# Antibody Fv variants against a bacterial T9SS type A sorting domain

The starting antibody Fv covers a surface of strands and adjoining loops on a bacterial T9SS type A sorting domain-containing protein. This surface is largely nonpolar, with lysines near the end of the chain.

Target sequence: MGIEADGKTQATIPEKFTLYNNYPNPFNPTTTIRYDLAERSKTSLSVYNIAGERIRTLVNDVQSAGSKSVVWNGRNDQGEIVGSGVYVYQIEADGTVKTKKMIFLK

Starting Fv: VH: QVQLQQSGAELVKPGASVKLSCKASGYTFSRYELHWVKQRPGQGLEWIGEIIPLFDIENYNQIFEGKATLTVDKSSTTAYLQLSSLTSEDSAVYYCARPDYEEYMLLYWGQGTSVTVSS VL: DIVMTQSPSSLTVTAGEKVTMTCKSSQSLSSGNPDYIGLTWYQQIPGQPPKLLIYWGSKRASGVPDRFTGSGSGTDFTLTISSVQAEDLAVYYCQNNLSYPLTFGVGTKLELK

Predicted starting complex, target first:
Amino acid sequence: MGIEADGKTQATIPEKFTLYNNYPNPFNPTTTIRYDLAERSKTSLSVYNIAGERIRTLVNDVQSAGSKSVVWNGRNDQGEIVGSGVYVYQIEADGTVKTKKMIFLK
Amino acid sequence: QVQLQQSGAELVKPGASVKLSCKASGYTFSRYELHWVKQRPGQGLEWIGEIIPLFDIENYNQIFEGKATLTVDKSSTTAYLQLSSLTSEDSAVYYCARPDYEEYMLLYWGQGTSVTVSS
Amino acid sequence: DIVMTQSPSSLTVTAGEKVTMTCKSSQSLSSGNPDYIGLTWYQQIPGQPPKLLIYWGSKRASGVPDRFTGSGSGTDFTLTISSVQAEDLAVYYCQNNLSYPLTFGVGTKLELK
Repeated sequence: MGIEADGKTQATIPEKFTLYNNYPNPFNPTTTIRYDLAERSKTSLSVYNIAGERIRTLVNDVQSAGSKSVVWNGRNDQGEIVGSGVYVYQIEADGTVKTKKMIFLK
Repeated sequence: QVQLQQSGAELVKPGASVKLSCKASGYTFSRYELHWVKQRPGQGLEWIGEIIPLFDIENYNQIFEGKATLTVDKSSTTAYLQLSSLTSEDSAVYYCARPDYEEYMLLYWGQGTSVTVSS
Repeated sequence: DIVMTQSPSSLTVTAGEKVTMTCKSSQSLSSGNPDYIGLTWYQQIPGQPPKLLIYWGSKRASGVPDRFTGSGSGTDFTLTISSVQAEDLAVYYCQNNLSYPLTFGVGTKLELK
């Protein structure tokens, strides 16, 4: 891993698409979701409740390869704090889906 | 009222596979994960993994990858643990368990299924 | 993987005595939320499935007598029974609930004389 010619300090490009466990967990009200993209990808990261309803979209964009970090503040798309419970976060990158659970405790 | 009813004891030969069942009742099956736990005779508990039926999410302890497969049948509200390529080290009691999300602990346990692998 | 080390492996005591057993984790079980320590204790009576005893490090499950106390933080945890009763004959397990895999300790067996 080294410095690239474009003037940026370049972290090692991840070898594979990985979704990591959120931290902290349980959380109140903020948690960080990390993931690795092995290549430039059309990326979607969403939060669902246990009824399967999408309550928040955190990422919906084309992203470069690299290690990514996104914070969820326990709020739905309308900015309202959600209830305590289990939530599922799901990332899709170029048709490949990875999914994990997290626990919000107010 | 939450119940996890596990299948009966199994006596099986080395190299075979076995599929254990955990029939759930008294709650909305798709909304809760189920965990599987192994206990060898005279030994402690080992976490095998979990499955979340609504999202088809499976998390395994890596020592059981290739050995254990977790599945569900939502229509019969039944979770399954399949064990492949059985050896004597697989002789154990296997429990299914469900968390209580208010407390986020494994509160509800099945009665266990004994698997005996003998030549 | 977080390794959970319990000691002692067994205890033999007289009813009414105070019992203390320990659980050590190879990594901190602090969740980043100070109200939630990722440690759970279970009681397993012979012939029965495990039963939830203590969660989040120190909170008693419903129906658990107040003679049971969970304490500790970081990597060092203690289960205390202030006055052991005959029905407390069991094996006690701690479990990491912080990160996968959700590993258990090997247990402490409590025996009464």

Binder residues are marked HC (heavy chain) or LC (light chain), and unmarked residues belong to the target. Numbering is sequential along each chain and follows no antibody scheme. All structures and binding effects are computed with a model, not measured.

At the outset, the HC covers Tyr48, Ile50 to Gly52, Gly85, Val86, Val88, Thr99, Lys101, Ile103 and Leu105, while the LC reaches Pro26 and Leu105. Each candidate is built from and compared with the incumbent, the best design so far.

## 1. HC 57, 101 and 104 with LC 34

The candidate combines HC p.Ile57Leu, HC p.Tyr101His, HC p.Tyr104Leu and LC p.Pro34Ala. HC Ile57 rests on Val88 and Thr99, and HC Tyr101 on Val86. HC Tyr104 hydrogen-bonds to the backbone of Gly85 and Val86 and also touches Ile103 and Leu105. LC Pro34 has no lasting contact.

Predicted binding is stronger, and the candidate becomes the incumbent. HC Leu57 lies along Thr99, Lys100 and Lys101, HC Leu104 keeps only Ile103, and HC His101 and LC Ala34 make no consistent contact. HC Glu103 picks up Val86, while LC Trp56 loses Pro26. No single swap can be credited.

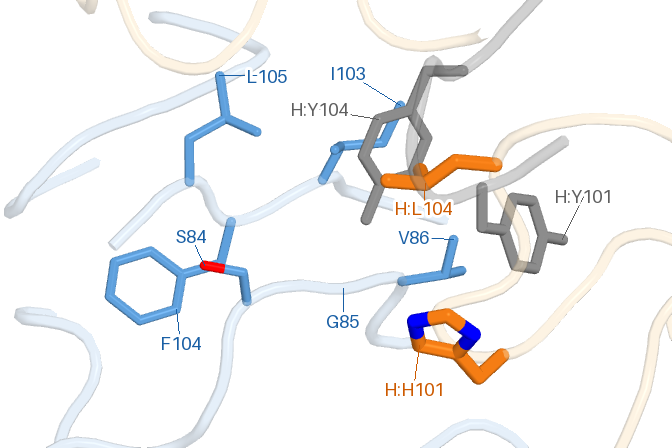
HC p.Tyr104Leu and HC p.Tyr101His near Gly85, Val86, Ile103 and Leu105, with old side chains gray, new ones orange and target residues blue. Dashes in these pictures mark polar contacts in a single prediction; the text counts only contacts that most of the models share.

## 2. LC 100

LC p.Tyr100Glu replaces a CDR-L3 tyrosine that hydrogen-bonds to Lys101.

Predicted binding is essentially unchanged, and the incumbent stays. LC Glu100 forms a salt bridge with the same lysine. HC Glu33 and HC Glu50 already pair with that charge, so another carboxylate may add little.

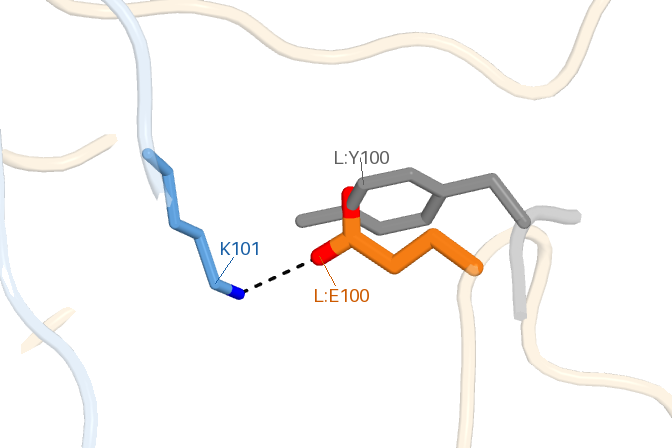
LC p.Tyr100Glu beside Lys101.

## 3. LC 38

LC p.Gly38Leu adds a side chain at a CDR-L1 position with no regular target contact.

Predicted affinity is much higher, and the swap is carried forward. LC Leu38 sits against Pro26. LC Asn33 also gains contacts with Pro24 and Phe27 and a hydrogen bond to the Asn28 backbone. The leucine probably fills a nonpolar gap and helps seat CDR-L1 on this target loop.

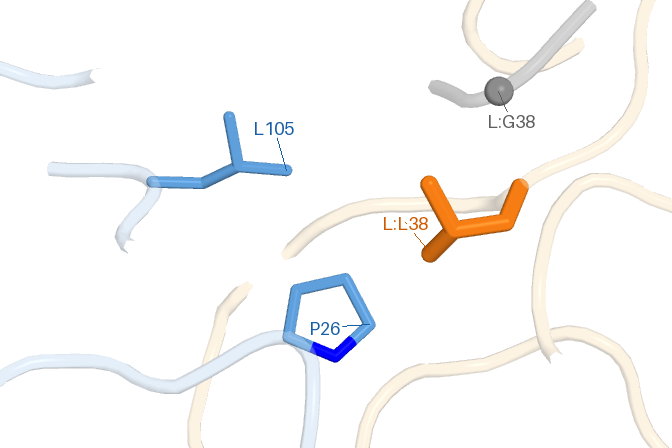
LC p.Gly38Leu with Pro26 and Leu105.

## 4. LC 32

LC p.Gly32Leu alters another CDR-L1 glycine, which only grazes Pro24 and Pro26.

The calculation favors neither design, so the glycine remains. LC Leu32 reaches Tyr23 and Pro24, but this added contact brings no evident benefit, perhaps because it lies at the edge of the interface.

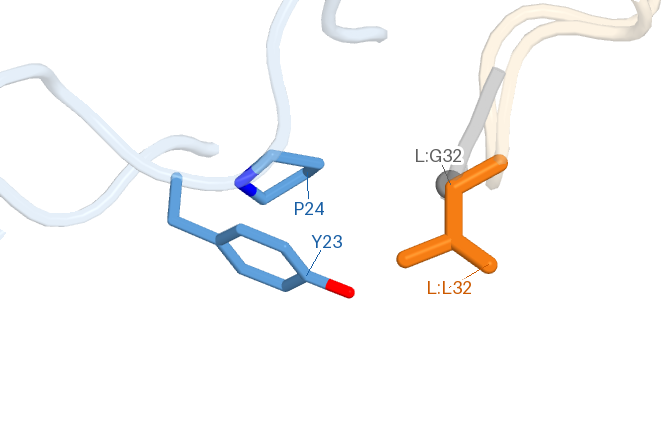
LC p.Gly32Leu with Tyr23 and Pro24.

## 5. LC 33

LC Asn33 touches Pro24, Phe27 and Asn28 and hydrogen-bonds to the backbone of Asn28 and Thr30. The swap is LC p.Asn33Trp.

This candidate is a far poorer predicted binder. LC Trp33 lies against Pro26, Phe27 and Asn28, but both hydrogen bonds disappear, as does a contact between LC Ala34 and Phe27. A small amide apparently matches the loop backbone in a way the bulky indole cannot.

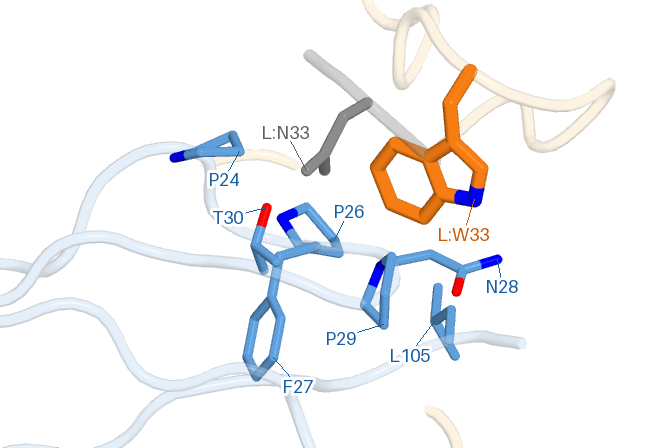
LC p.Asn33Trp beside the loop residues Pro24, Pro26, Phe27, Asn28 and Thr30.

## 6. HC 55

HC p.Phe55Met removes a CDR-H2 ring that spans Tyr48, Ile50, Gly52 and Val88.

Predicted binding is sharply reduced. HC Met55 retains only Val88, and a new contact between HC Glu50 and Lys101 does not compensate. A flat, rigid ring probably covers this nonpolar patch better than a flexible chain.

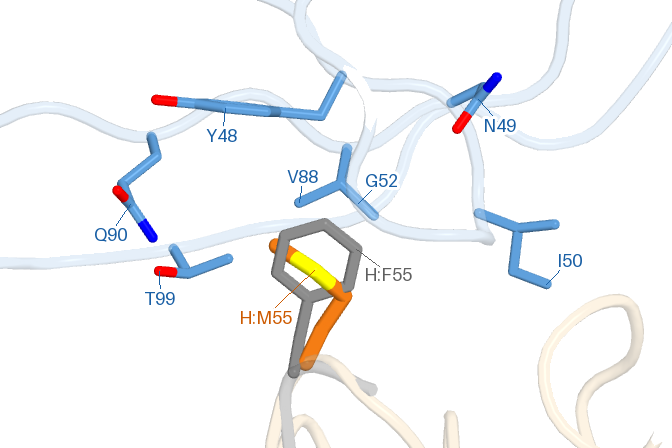
HC p.Phe55Met with Tyr48, Ile50, Gly52 and Val88.

## 7. HC 31 and 57 with LC 38 and 100

Here HC p.Arg31Leu, HC p.Leu57Gly, LC p.Leu38Phe and LC p.Tyr100Pro come together. In the incumbent, HC Arg31 brushes Ile50 and Ala51, HC Leu57 lines Thr99 to Lys101, LC Leu38 meets Pro26, and LC Tyr100 hydrogen-bonds to Lys101.

The calculation strongly disfavors the combination and yields no reliable binding geometry. Glycine removes a packing side chain and proline cannot reproduce the tyrosine's hydrogen bond, but the loss cannot be assigned to any one swap.

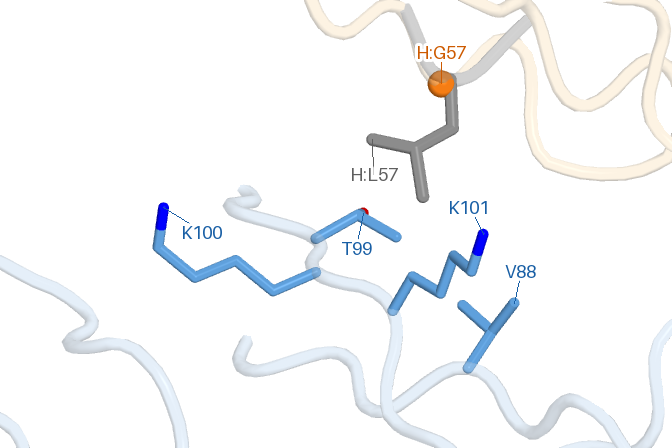
HC p.Leu57Gly, laid onto the incumbent's pose, with Val88, Thr99, Lys100 and Lys101.

## 8. HC 104

HC p.Leu104Ile exchanges the CDR-H3 leucine that contacts Ile103 for its isomer.

Predicted affinity is about the same, and the leucine is kept. HC Ile104 touches both Ile103 and Leu105. Either aliphatic shape seems adequate for this nonpolar surface.

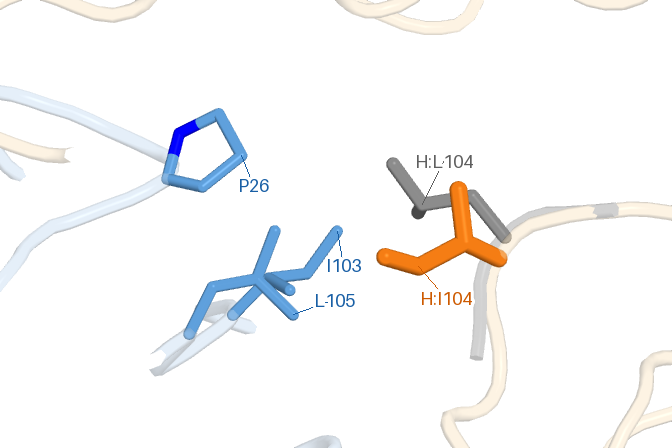
HC p.Leu104Ile with Ile103 and Leu105.

## 9. LC 36

LC Tyr36, in CDR-L1, rests against Leu105 and Lys106 and hydrogen-bonds to the Lys106 backbone. This candidate carries LC p.Tyr36Lys.

Predicted binding is much weaker, and the complex cannot be modelled with confidence. Losing the ring and hydroxyl while placing a positive charge near Lys106 is a plausible cause.

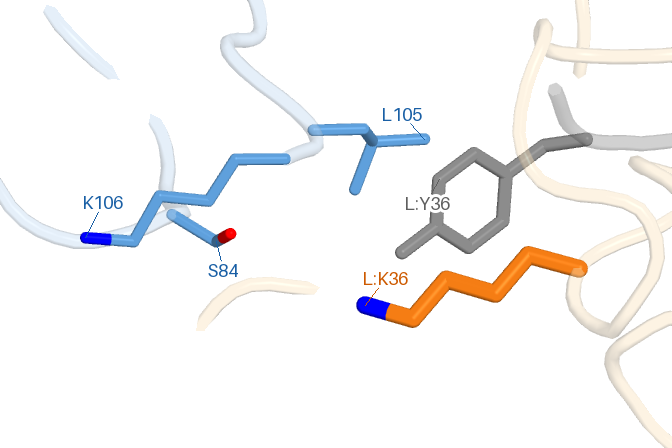
LC p.Tyr36Lys with Leu105 and Lys106.

## 10. HC 54, 55 and 57 with LC 33

The swaps are HC p.Leu54Phe, HC p.Phe55Met, HC p.Leu57Tyr and LC p.Asn33Tyr. HC Leu54 touches Ala51, HC Phe55 covers the patch around Tyr48, HC Leu57 follows Thr99 to Lys101, and LC Asn33 bonds to the Asn28 and Thr30 backbone.

The candidate is a poorer predicted binder. HC Phe54 and HC Tyr57 preserve their predecessors' contacts, and HC Met55 now reaches Tyr48, Gly52 and Val88. LC Tyr33 bonds to the Phe27 and Asn28 backbone but loses Pro24 and Thr30, and LC Ala34 leaves Phe27. The decline is smaller than with HC p.Phe55Met alone, so the effects do not appear simply additive.

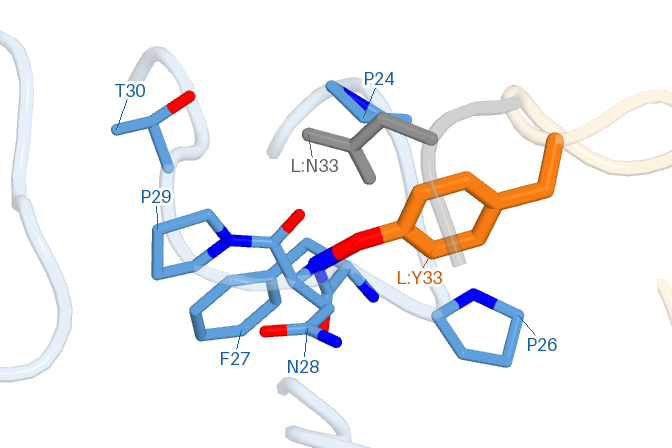
LC p.Asn33Tyr with Pro24, Pro26, Phe27, Asn28 and Thr30.

## 11. HC 50

HC p.Glu50Gln neutralizes a CDR-H2 glutamate that forms a salt bridge with Lys101.

Predicted affinity is far lower, and no dependable pose emerges. Because glutamine is nearly the same size, the lost negative charge is the likely reason.

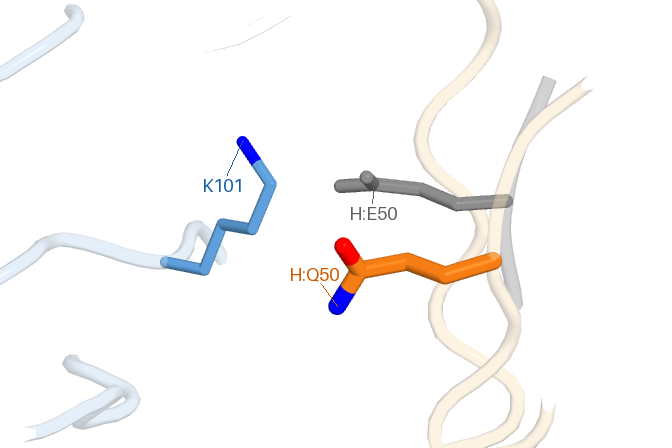
HC p.Glu50Gln beside Lys101.

## 12. LC 98

LC p.Leu98Val shortens a CDR-L3 side chain in marginal contact with Asn25 and Pro26.

Predicted binding is reduced. LC Val98 makes the same faint contacts, so these do not explain the difference.

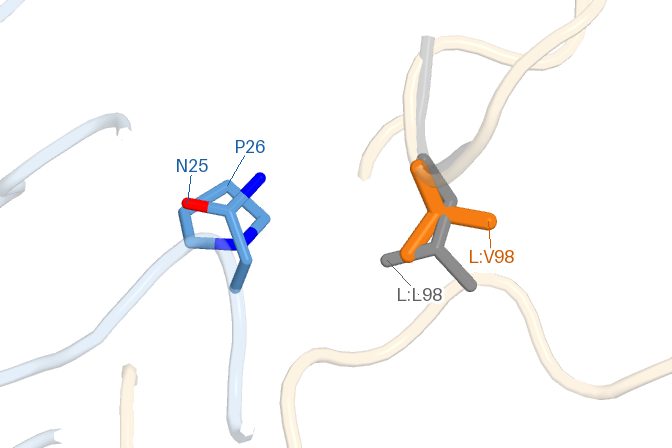
LC p.Leu98Val with Asn25 and Pro26.

## 13. HC 33, 55, 57 and 102

This candidate joins HC p.Glu33Thr, HC p.Phe55Ile, HC p.Leu57Phe and HC p.Glu102Ser. HC Glu33 forms a salt bridge with Lys101, HC Phe55 spans Tyr48, Ile50, Gly52 and Val88, HC Leu57 contacts Thr99 to Lys101, and HC Glu102 skims Gly85 and Val86.

It is disfavored by the calculation. HC Thr33 only brushes Ile50 and Lys101, HC Ile55 holds just Val88, HC Phe57 keeps the leucine's contacts, and HC Ser102 grazes Leu105. HC Ile52 loses Lys101, while LC Ser31 gains a hydrogen bond to the Pro26 backbone. The missing salt bridge and reduced coverage at HC 55 may both contribute, but neither is isolated.

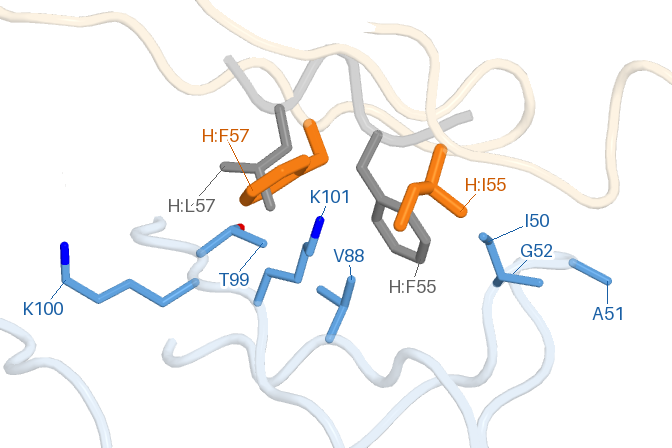
HC p.Phe55Ile and HC p.Leu57Phe with Ile50, Gly52, Val88, Thr99 and Lys101.

## 14. HC 57

HC p.Leu57Lys puts a positive charge in place of the leucine lying along Thr99, Lys100 and Lys101.

Predicted binding is markedly weaker. HC Lys57 hydrogen-bonds to the Thr99 backbone but gives up the packing along the strand. Repulsion from the two target lysines may add to the cost.

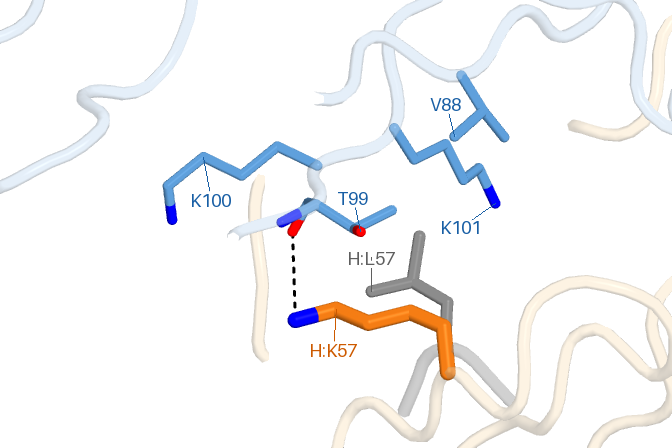
HC p.Leu57Lys with Val88, Thr99, Lys100 and Lys101.

## 15. LC 36

LC p.Tyr36Trp enlarges the ring that contacts Leu105 and Lys106 and removes the hydroxyl of a residue bonded to the Lys106 backbone.

Predicted affinity is lower. LC Trp36 still touches both residues, but the hydrogen bond is gone and LC Ala34 loses Phe27. Since lysine fares worse still, both the ring and the hydrogen bond probably matter.

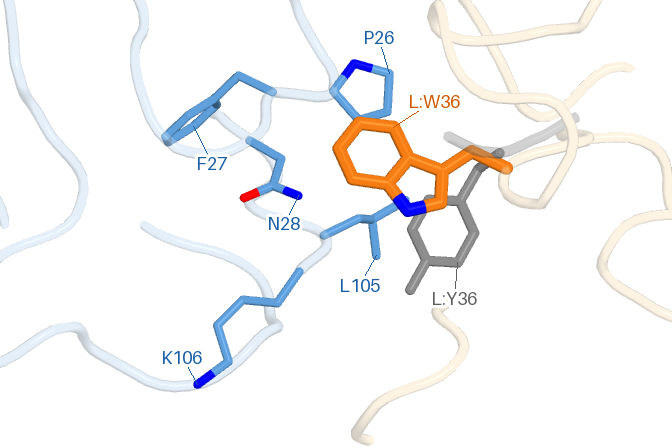
LC p.Tyr36Trp with Phe27, Leu105 and Lys106.

## 16. HC 57

HC p.Leu57Asp introduces a negative charge where the leucine meets Thr99, Lys100 and Lys101.

Predicted binding is greatly reduced, with no trustworthy pose. Both charges are thus disfavored here despite the neighboring lysines. The site likely needs nonpolar contact with the strand, including the hydrocarbon portions of those lysines.

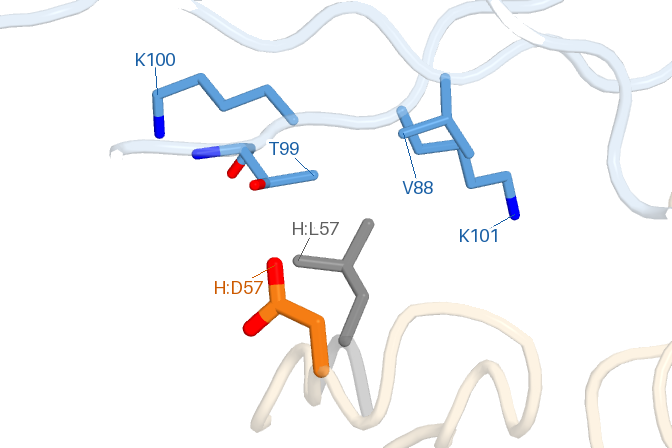
HC p.Leu57Asp, laid onto the incumbent's pose, with Val88, Thr99, Lys100 and Lys101.

## 17. HC 54

HC p.Leu54Ser makes a CDR-H2 residue that touches Ala51 smaller and polar.

Predicted binding is improved, and this candidate becomes the incumbent. HC Ser54 keeps the Ala51 contact and adds a hydrogen bond to its backbone, although HC Phe55 loses Ile50. The short hydroxyl side chain probably satisfies a backbone group that leucine can only cover.

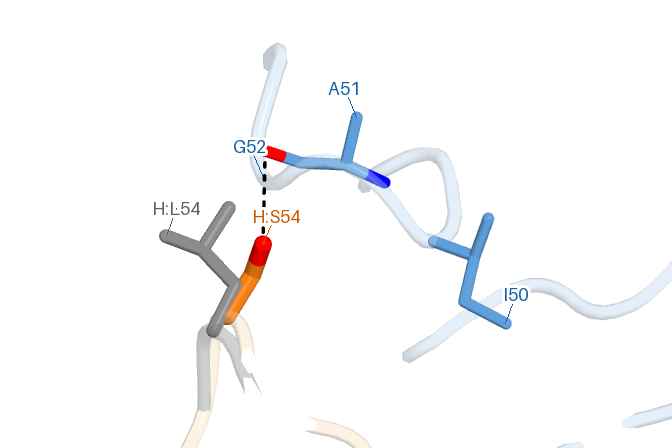
HC p.Leu54Ser with Ile50, Ala51 and Gly52.

## 18. HC 31

HC p.Arg31His replaces the CDR-H1 arginine that leans on Ala51.

Predicted binding is effectively unchanged, and the arginine stays. HC His31 makes the same contact, which suggests that it requires neither arginine's length nor its full charge.

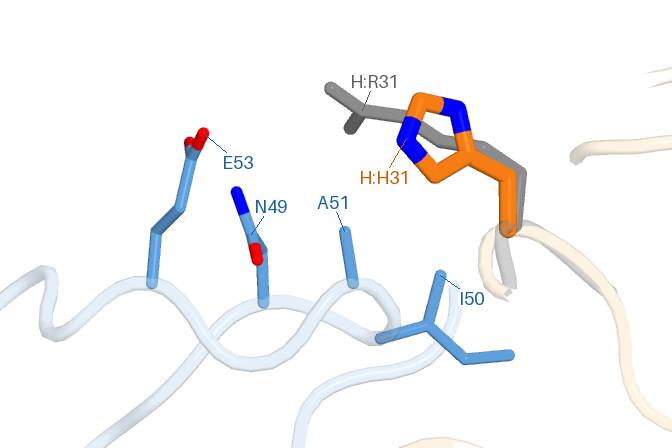
HC p.Arg31His with Ile50, Ala51 and Glu53.

## The best design and the target's preferences

Candidate 17 is the best overall, with much stronger predicted binding than the starting Fv and a confidently modelled interface. It carries HC p.Leu54Ser, HC p.Ile57Leu, HC p.Tyr101His, HC p.Tyr104Leu, LC p.Pro34Ala and LC p.Gly38Leu.

Final Fv: VH: QVQLQQSGAELVKPGASVKLSCKASGYTFSRYELHWVKQRPGQGLEWIGEIIPSFDLENYNQIFEGKATLTVDKSSTTAYLQLSSLTSEDSAVYYCARPDHEELMLLYWGQGTSVTVSS VL: DIVMTQSPSSLTVTAGEKVTMTCKSSQSLSSGNADYILLTWYQQIPGQPPKLLIYWGSKRASGVPDRFTGSGSGTDFTLTISSVQAEDLAVYYCQNNLSYPLTFGVGTKLELK

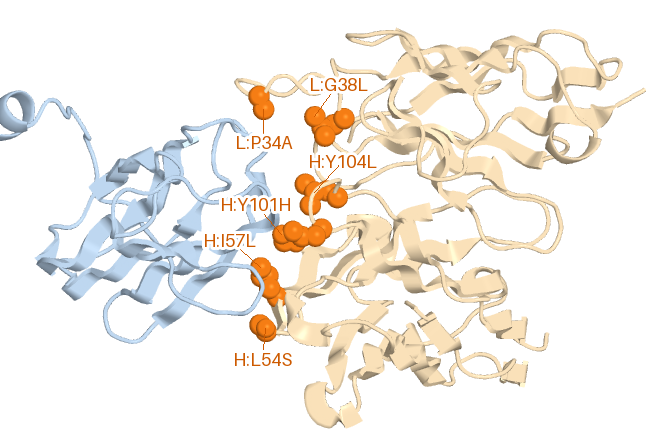
The final complex, with the target pale blue, the binder pale orange and side chains that differ from the start as orange spheres.

The predictions favor negative charge at Lys101, above all from HC Glu50. HC Glu33 supplies a second salt bridge, while a third from LC 100 adds nothing evident. They also favor nonpolar side chains fitted to each patch: phenylalanine at HC 55 over Tyr48 and Val88, leucine at HC 57 along Thr99 to Lys101, leucine or isoleucine at HC 104 on Ile103, and leucine at LC 38 on Pro26.

Where the target offers backbone, the predictions favor well-placed hydrogen-bonding groups: HC Ser54 at Ala51, LC Asn33 at Asn28 and Thr30, and LC Tyr36 at Lys106. They disfavor neutralizing HC Glu50, placing either charge at HC 57, removing the HC 55 ring, putting bulky aromatics at LC 33, replacing LC Tyr36 with lysine or tryptophan, and shortening LC Leu98 to valine.